# Tuning a nanobody against an archaeal HPt domain

An exposed histidine on a helix is the signature of HPt domains, which use it to relay phosphoryl groups. The target here was an HPt domain-containing protein from Archaea, possibly one domain of a longer chain, and the binder was a nanobody.

Target sequence: MDGFDAEEWAEMQEMYINHTTKELAKIQEDIDNIIIDSLRTFGHNIKGSGGMYGFEEVTNLGTKIEASAKANDRNKIKLLLEELSDFLKTKI

Starting nanobody: EVQLVESGGGLVQAGGSLRLSCAASGFTISTAIMYWYRQAPGKEREWVAAIAFFDGTVYADSVKGRFTISRDNSKNTVYLQMNSLKPEDTAVYYCNVYLASSSGGLRSYWGQGTQVTVSS

The predicted pose of the binder on its target:
């Protein structure tokens, strides 16, 4: 198959969860001041990366965050970021 | 078209160092997980190292502390710095990536490999 030991793959997945958790925390601390294009970019990035690391829910949330940012719906983005935070906590 | 071209292999004495390069084209490495593998004659291909887009790295136990994977997104190139080389590191080294295909699955791409020979 693809040659990763399951243990090494799990380590890579853990690093992805930790990285994404750190990026989310920065956004949530600055949520009232962060420009909406930064939120669109965050959504776009996790949409592209989530499934690559085996986390389809991250991809799904990224899709919704990106769409909500394009719609200038900051309140919906805040709710989606809380959903993402809840999901990430289940993977720590 | 997706291409991976490894270079930097050669003959080196045990204890020496080499730096391998993998030049990528047809995609941007900045959004991919890039891998190094190696294959010694008569053995199965084995994973060596991986680097994630956020620069997270993982290594096979046999190379931890001796090998370092890195990348330069501006050159679309991945590196493998190999220090404290041992005869058992002798192998053809391959660069690898998995990318989404137009048909919706993941497709594996490999370079042609570069030979590393470590003499005692």
């Amino acid at each position: 198959m693809d040659g990763f030991d399951a243990e090494e793959w799990a380590e890579m997945q853990e690093m992805y969860i930790n990285h994404t958790t750190k990026e989310l925390a920065k956004i949530q601390e600055d949520i009232d001041n962060i420009i909406i294009d930064s939120l669109r970019t965050f959504g776009h990035n996790i949409k592209g990366s989530g499934g690559m690391y085996g986390f389809e829910e991250v991809t799904n949330l990224g899709t919704k965050i990106e769409a909500s940012a394009k719609a200038n719906d900051r309140n919906k983005i805040k709710l989606l970021l809380e959903e993402l935070s809840d999901f990430l906590k289940t993977k720590i | 078209e997706v291409q991976l071209v490894e270079s930097g292999g050669g003959l080196v004495q045990a204890g020496g160092s080499l730096r391998l390069s993998c030049a990528a084209s047809g995609f941007t490495i900045s959004t991919a997980i890039m891998y190094w593998y190696r294959q010694a004659p008569g053995k199965e291909r084995e994973w060596v190292a991986a680097i994630a887009f956020f620069d997270g790295t993982v290594y096979a136990d046999s190379v931890k502390g001796r090998f370092t994977i890195s990348r330069d997104n501006s050159k679309n190139t991945v590196y493998l710095q190999m220090n404290s080389l041992k005869p058992e590191d002798t192998a053809v080294y391959y660069c690898n990536v998995y990318l989404a295909s137009s048909s919706g699955g993941l497709r594996s791409y490999w370079g042609q490999g570069t030979q590393v020979t470590v003499s005692s």

Every structure, and every verdict on whether binding rose, fell or held, came from computation rather than experiment. Each candidate was built on the working design, the best so far, and compared with it. Numbering is sequential along each chain and follows no antibody scheme.

## Candidate 1

Phe53Met/Val58Lys/Ser102Gly changed CDR2 and CDR3 of the starting nanobody, which had no reliable pose from which to read contacts. Predicted binding improved greatly, and this became the working design.

Met53 lay against target Tyr16 and His19, while Gly102 grazed target Thr59 and Thr63. Lys58 rested on target Gly3 and Phe4 and formed a salt bridge with target Glu8. Flexible methionine can fit around rings, and lysine offers both a hydrocarbon stem and a charge, but no substitution could be credited alone.

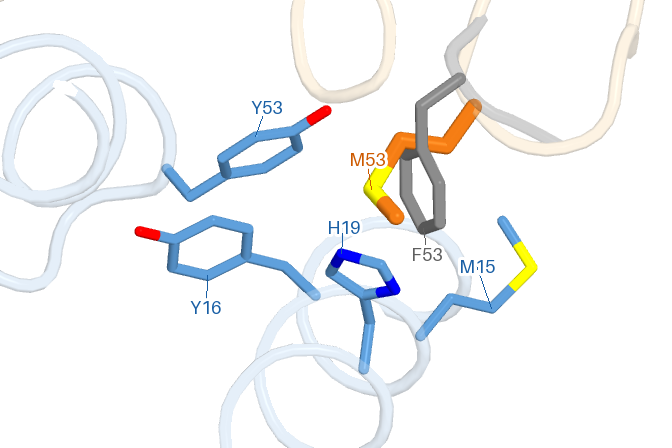
Phe53Met near target Met15, Tyr16, His19 and Tyr53, with the old binder laid onto the new pose, the old side chain gray, the new one orange and target residues blue. These views use one predicted model apiece and draw its polar contacts as dashes; the text goes by what most predictions agree on, which may be fewer bonds.

## Candidate 2

Lys58Arg/Ala100Pro replaced the salt-bridging lysine and a CDR3 alanine that touched target Gly48, Gly51 and Thr59 and shared a backbone hydrogen bond with that Gly48. The candidate ranked far worse and could not be placed reliably. Proline lacks an amide hydrogen and restricts the backbone, so it may have disrupted that pairing.

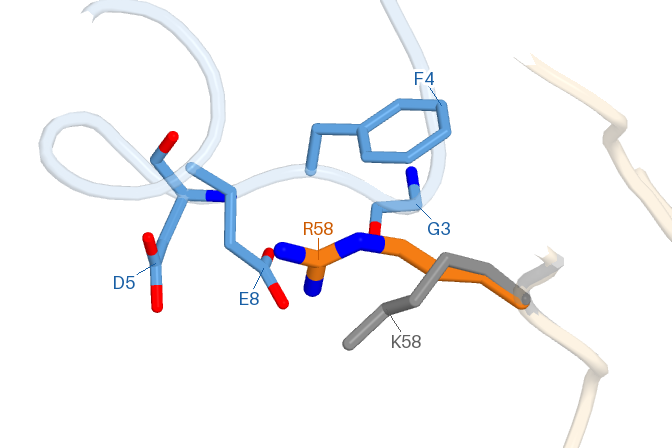
Lys58Arg, laid onto the earlier pose, near target Gly3, Phe4, Asp5 and Glu8.

## Candidate 3

Ala52Leu/Leu106Phe enlarged a CDR2 residue touching target Phe4 and a CDR3 residue touching target Met52. Computed binding fell sharply, and no dependable pose emerged. One or both sites may have lacked room for extra bulk.

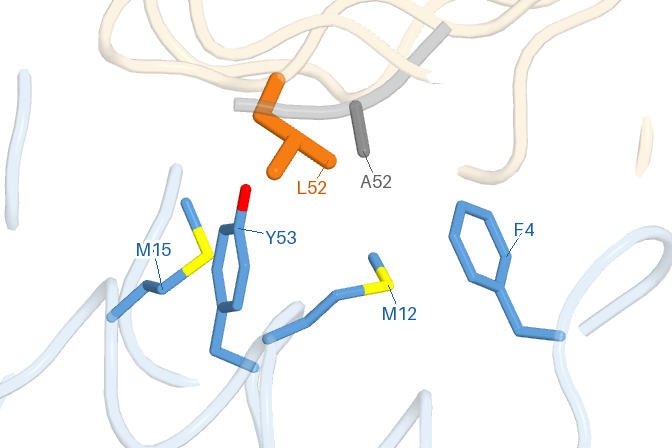
Ala52Leu near target Phe4, Met12, Met15 and Tyr53.

## Candidate 4

Ala52Pro/Lys58Leu altered two CDR2 neighbors of target Phe4, including the partner of target Glu8. The pair was predicted to weaken binding greatly.

The pose shifted: Pro52 met target Met12 and Tyr53, Leu58 met target Glu11, Met12 and Met15, and CDR1 lost hydrogen bonds to target His44 and Tyr53. The new hydrophobic contacts apparently did not repay the lost polar ones.

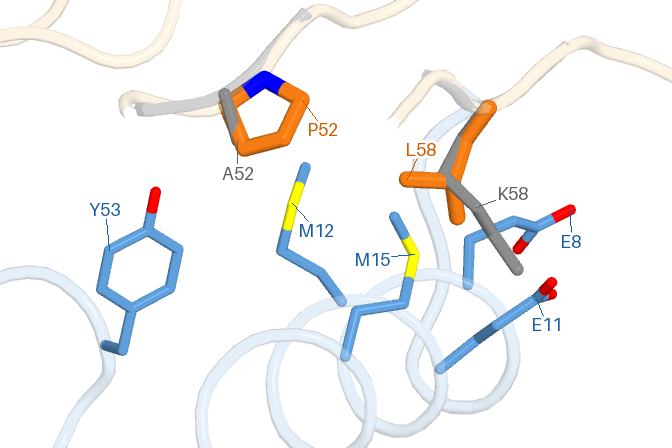
Ala52Pro/Lys58Leu, with the old binder laid onto the new pose, near target Glu8, Glu11, Met12, Met15 and Tyr53.

## Candidate 5

Tyr35Leu/Tyr98Trp exchanged a CDR1 tyrosine lying against target Met1 and Asp2 and a CDR3 tyrosine touching the same Met1. Predicted binding was much reduced, leaving no trustworthy pose. Either change in shape could have spoiled the fit around the target's N-terminus.

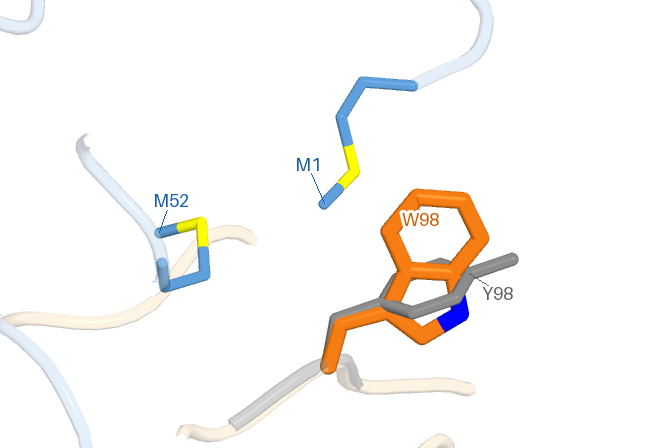
Tyr98Trp, laid onto the earlier pose, near target Met1 and Met52.

## Candidate 6

Gly26Asn/Tyr35Phe changed the CDR1 glycine whose backbone hydrogen-bonded to target His44, along with the tyrosine beside target Met1 and Asp2. It ranked far worse.

The nanobody sat differently, with Phe35 against target Ser49 and Tyr53 and Asn26 making no consistent contact. The missing hydroxyl may have mattered, though the altered pose obscured the cause.

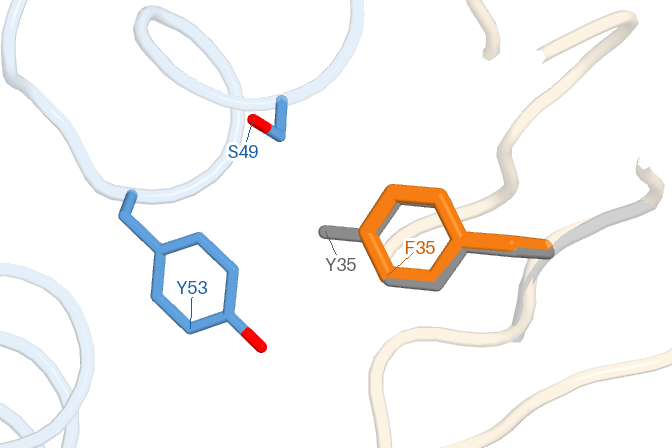
Tyr35Phe, with the old binder laid onto the new pose, near target Ser49 and Tyr53.

## Candidate 7

Ile33Leu/Tyr35Leu replaced that same tyrosine and a CDR1 isoleucine nestled among target Phe4, Trp9, Met12, Met52 and Tyr53. Computed binding dropped steeply, with no reliable placement. Leucine's different branching might have fitted this hydrophobic cluster poorly, but Tyr35Leu, shared with candidate 5, was also a suspect.

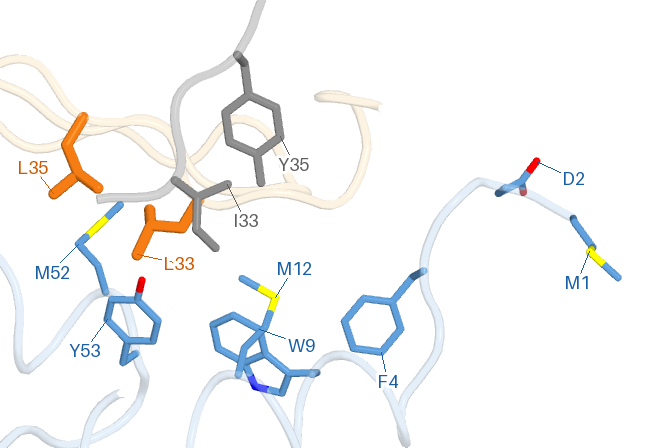
Ile33Leu/Tyr35Leu near target Met1, Asp2, Phe4, Trp9, Met12, Met52 and Tyr53.

## Candidate 8

Gly26Asp/Tyr98His changed the residues contacting target His44 and Met1, respectively. The pair was predicted to strengthen binding, and both substitutions entered the working design.

Asp26 kept the backbone hydrogen bond to target His44 and added one through its side chain, while His98 still touched target Met1. A carboxylate is a good acceptor for histidine, which plausibly explained the gain, although His98 may have contributed.

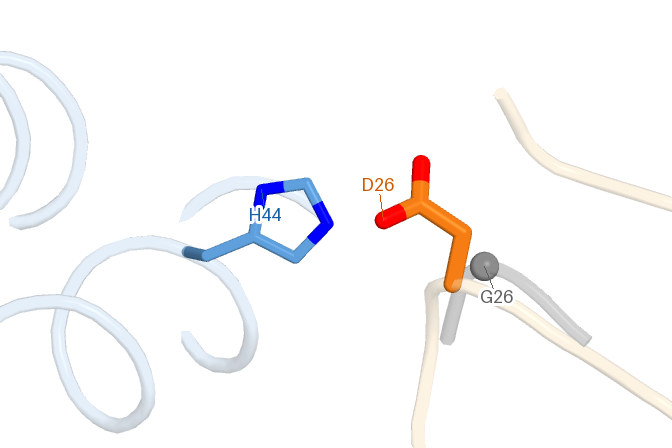
Gly26Asp beside target His44.

## Candidate 9

Tyr35Asn/Gly105Leu shortened the residue against target Met1 and Asp2 and enlarged a CDR3 glycine that skimmed target Glu56. It ranked far worse.

Asn35 only brushed target Asp2, and Leu105 found no steady partner. Lost aromatic packing was a likely cost, perhaps alongside reduced loop flexibility.

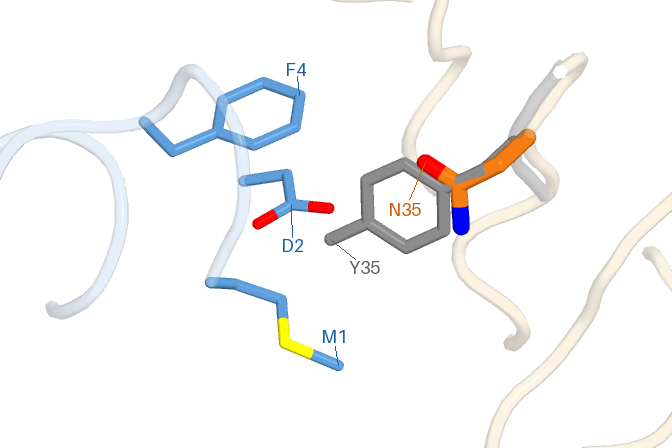
Tyr35Asn near target Met1, Asp2 and Phe4.

## Candidate 10

Lys58Val/His98Tyr restored two starting residues, where lysine had contacted target Gly3, Phe4 and Glu8 and histidine had touched target Met1. Predicted binding was reduced.

Val58 still lay against target Gly3 and Phe4 but could form no salt bridge, and Tyr98 merely grazed target Met52. This suggested that the charge pair, the histidine's contact or both had been useful.

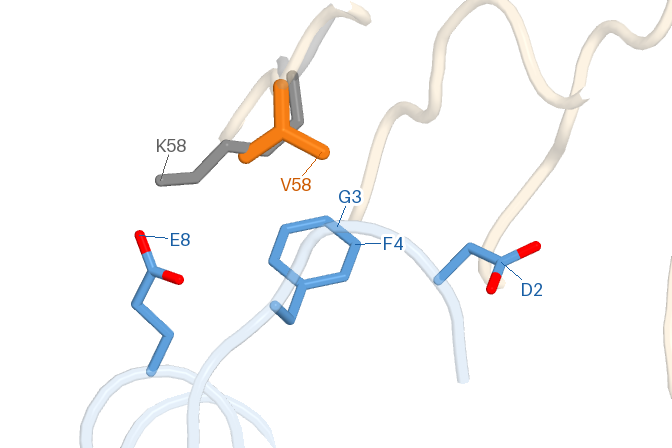
Lys58Val near target Asp2, Gly3, Phe4 and Glu8.

## Candidate 11

Thr28Asp/Lys58His/Gly102Arg replaced a CDR1 threonine against target Asn45, the lysine paired with target Glu8, and a glycine lightly touching target Lys47, Thr59 and Thr63. Computed binding went down substantially.

Asp28 scarcely reached target Asn45, while Arg102 leaned on target Thr63. His58 retained the lysine's packing and hydrogen-bonded to target Glu8. Looser CDR1 contact or the redistributed charges may have been responsible.

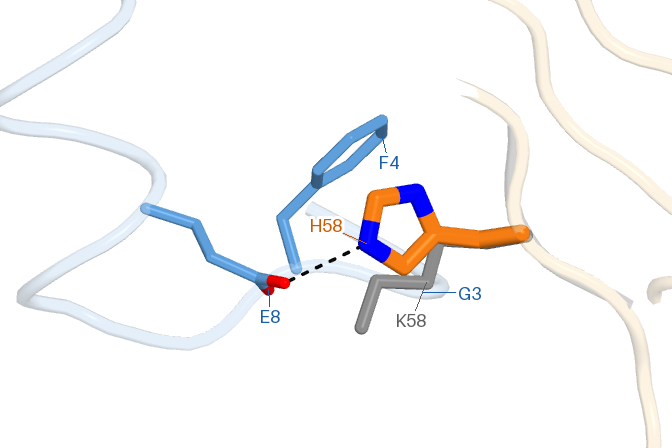
Lys58His near target Gly3, Phe4 and Glu8.

## Candidate 12

Gly56Asp/Lys58Tyr/Gly102Lys changed the same lysine and glycine, plus a CDR2 glycine at the edge of target Phe4. The candidate ranked far worse and had no credible pose. Adding an acid while removing a base may have been unfavorable near target Glu8.

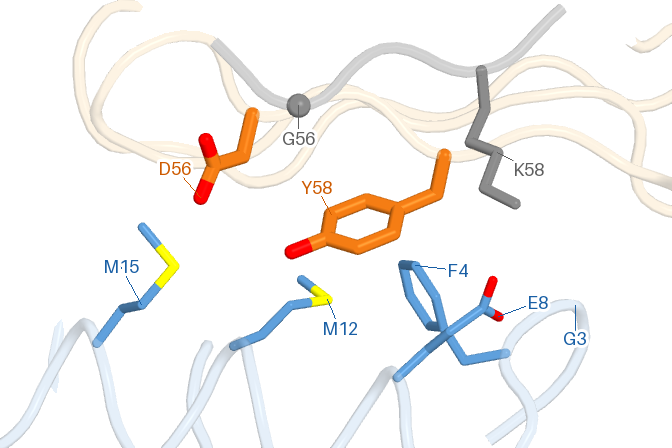
Gly56Asp/Lys58Tyr near target Gly3, Phe4, Glu8, Met12 and Met15.

## Candidate 13

Lys58Thr/Leu99His/Leu106Ser replaced the partner of target Glu8 and two CDR3 leucines, which touched target Gly48 and Met52, respectively. Predicted binding fell markedly.

Thr58 packed against target Gly3 and Phe4 and hydrogen-bonded to the former's backbone. His99 contacted target Gly48 and Met52, while Ser106 only skimmed target Gly51 and Glu56. Losing the salt bridge, the Leu106 packing and several CDR1 contacts probably outweighed the additions.

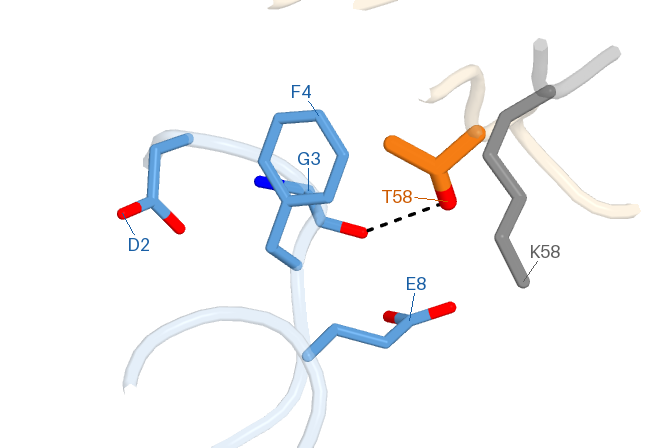
Lys58Thr near target Asp2, Gly3, Phe4 and Glu8.

## Candidate 14

Ile33Phe/Ala100Ser/Gly102Pro altered the isoleucine in the hydrophobic cluster, the alanine bonded to target Gly48 and the glycine near target Thr63. It ranked far worse.

Yet Phe33 kept the cluster contacts and added target Met1. Ser100 hydrogen-bonded to target Thr59 and the backbones of target Lys47, Gly48 and Gly51, and Pro102 rested on target Lys47 and Thr63. These richer contacts did not explain the result.

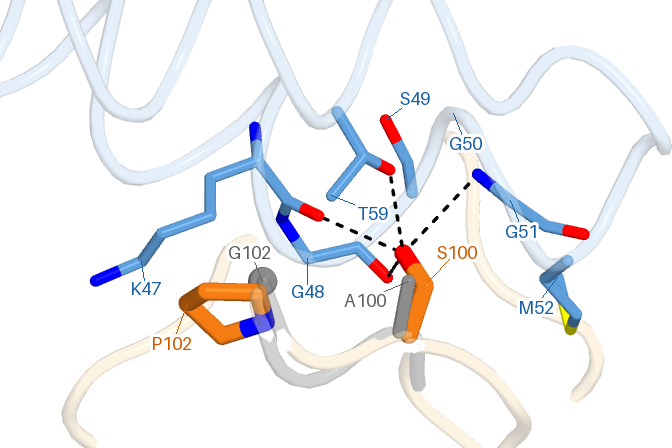
Ala100Ser/Gly102Pro near target Lys47, Gly48, Ser49, Gly50, Gly51, Met52 and Thr59.

## Candidate 15

Thr28Asn/Lys58His/Leu99Asn changed residues contacting target Asn45, Glu8 and Gly48, respectively. Predicted binding was essentially unchanged, and the working design was retained.

Asn28 hydrogen-bonded to target Asn45, His58 lay against target Phe4 and Glu8, and Asn99 paired backbones with target Met52. These contacts may have offset the loss of the salt bridge and of Asp26's bonds to target His44, so neither appeared indispensable.

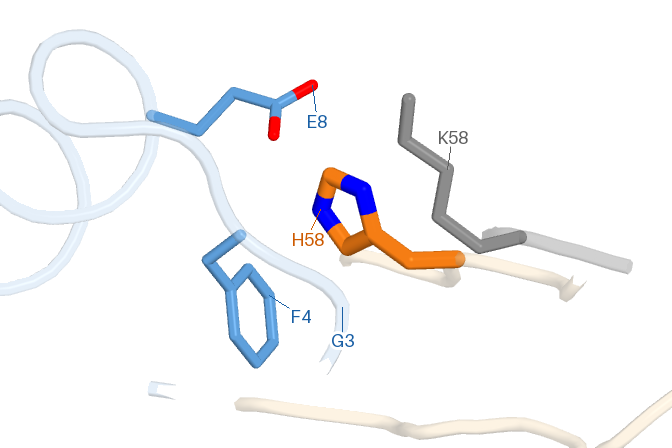
Lys58His beside target Gly3, Phe4 and Glu8.

## Candidate 16

Thr28Ser/Ala50Val/Ala100Leu trimmed the threonine on target Asn45 and enlarged the alanines on target Phe4 and Gly48. Together they were predicted to weaken binding severely.

Ser28 hardly met target Asn45, while Val50 stayed on target Phe4. Leu100 touched target Glu56 and Thr59 but lost the backbone bond. Glycines let a partner approach a helix closely, and leucine was probably too large for that approach.

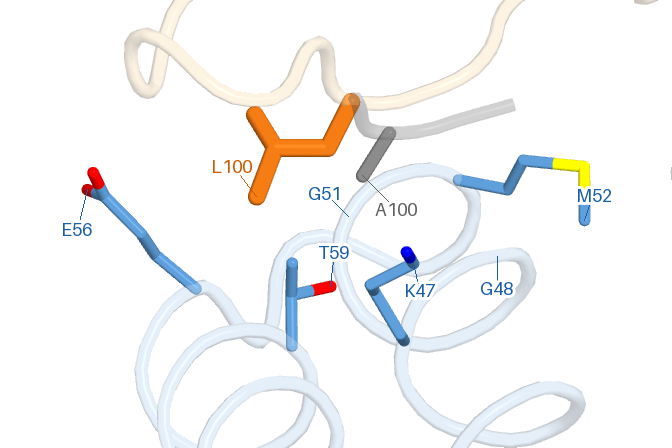
Ala100Leu near target Lys47, Gly48, Gly51, Met52, Glu56 and Thr59.

## Candidate 17

Phe27His/Tyr35Arg/Gly102Tyr replaced a CDR1 phenylalanine grazing target Asn45, the tyrosine on target Met1 and Asp2, and the glycine near target Thr63. Computed binding went down.

His27 contacted target Asn45 and Gly48, Arg35 formed a salt bridge with target Asp2, and Tyr102 met target Thr63. These gains may not have covered the loss of Tyr35's packing and Asp26's side-chain bond to target His44.

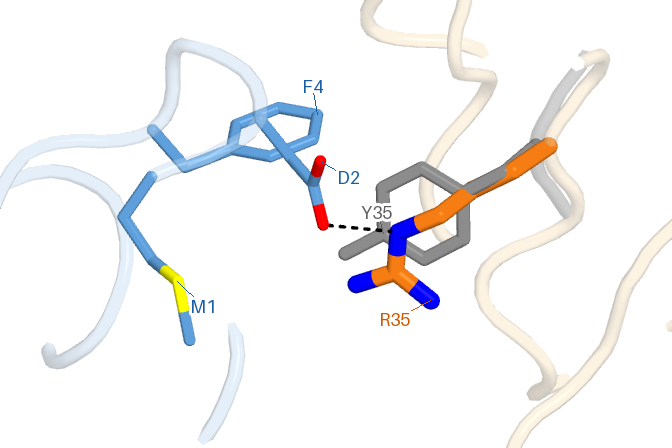
Tyr35Arg near target Met1, Asp2 and Phe4.

## What this target wants from a binder

Candidate 8 was the best overall. It carried Gly26Asp/Phe53Met/Val58Lys/Tyr98His/Ser102Gly, ranked far better than the start and had a confidently predicted interface.

Final nanobody: EVQLVESGGGLVQAGGSLRLSCAASDFTISTAIMYWYRQAPGKEREWVAAIAMFDGTKYADSVKGRFTISRDNSKNTVYLQMNSLKPEDTAVYYCNVHLASGSGGLRSYWGQGTQVTVSS

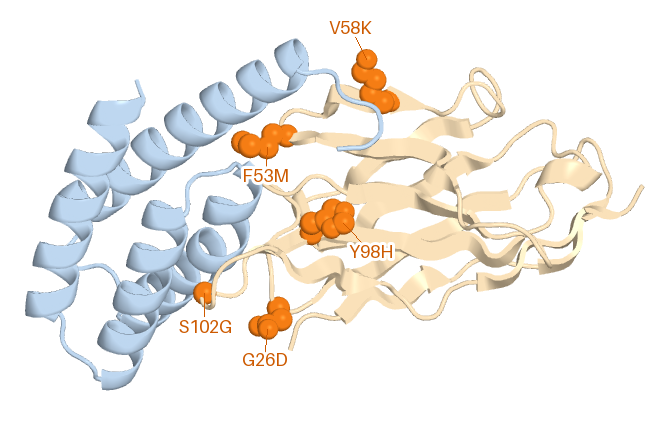
The final complex, with the target pale blue, the binder pale orange and side chains differing from the start as orange spheres.

The predictions favored a hydrophobic center: Ile33 among target Phe4, Trp9, Met12, Met52 and Tyr53, with small Ala50 and Ala52 against that Phe4. Around it, Met53 covered target Tyr16 and His19, Leu106 met target Met52, and the rings of Tyr35 and His98 lay against the target's N-terminus.

At the edges they favored polar partners, Asp26 for target His44 and Lys58 for target Glu8, although one alternative network ranked about equally. In CDR3 they favored small residues, with Ala100 pairing backbones with target Gly48 and glycine at position 102.

Candidates that replaced Tyr35 or Ile33, or enlarged Ala52 or Ala100, all ranked lower, so the predictions argued against those changes, though none was tested alone. Extra contacts did not by themselves ensure better predicted binding.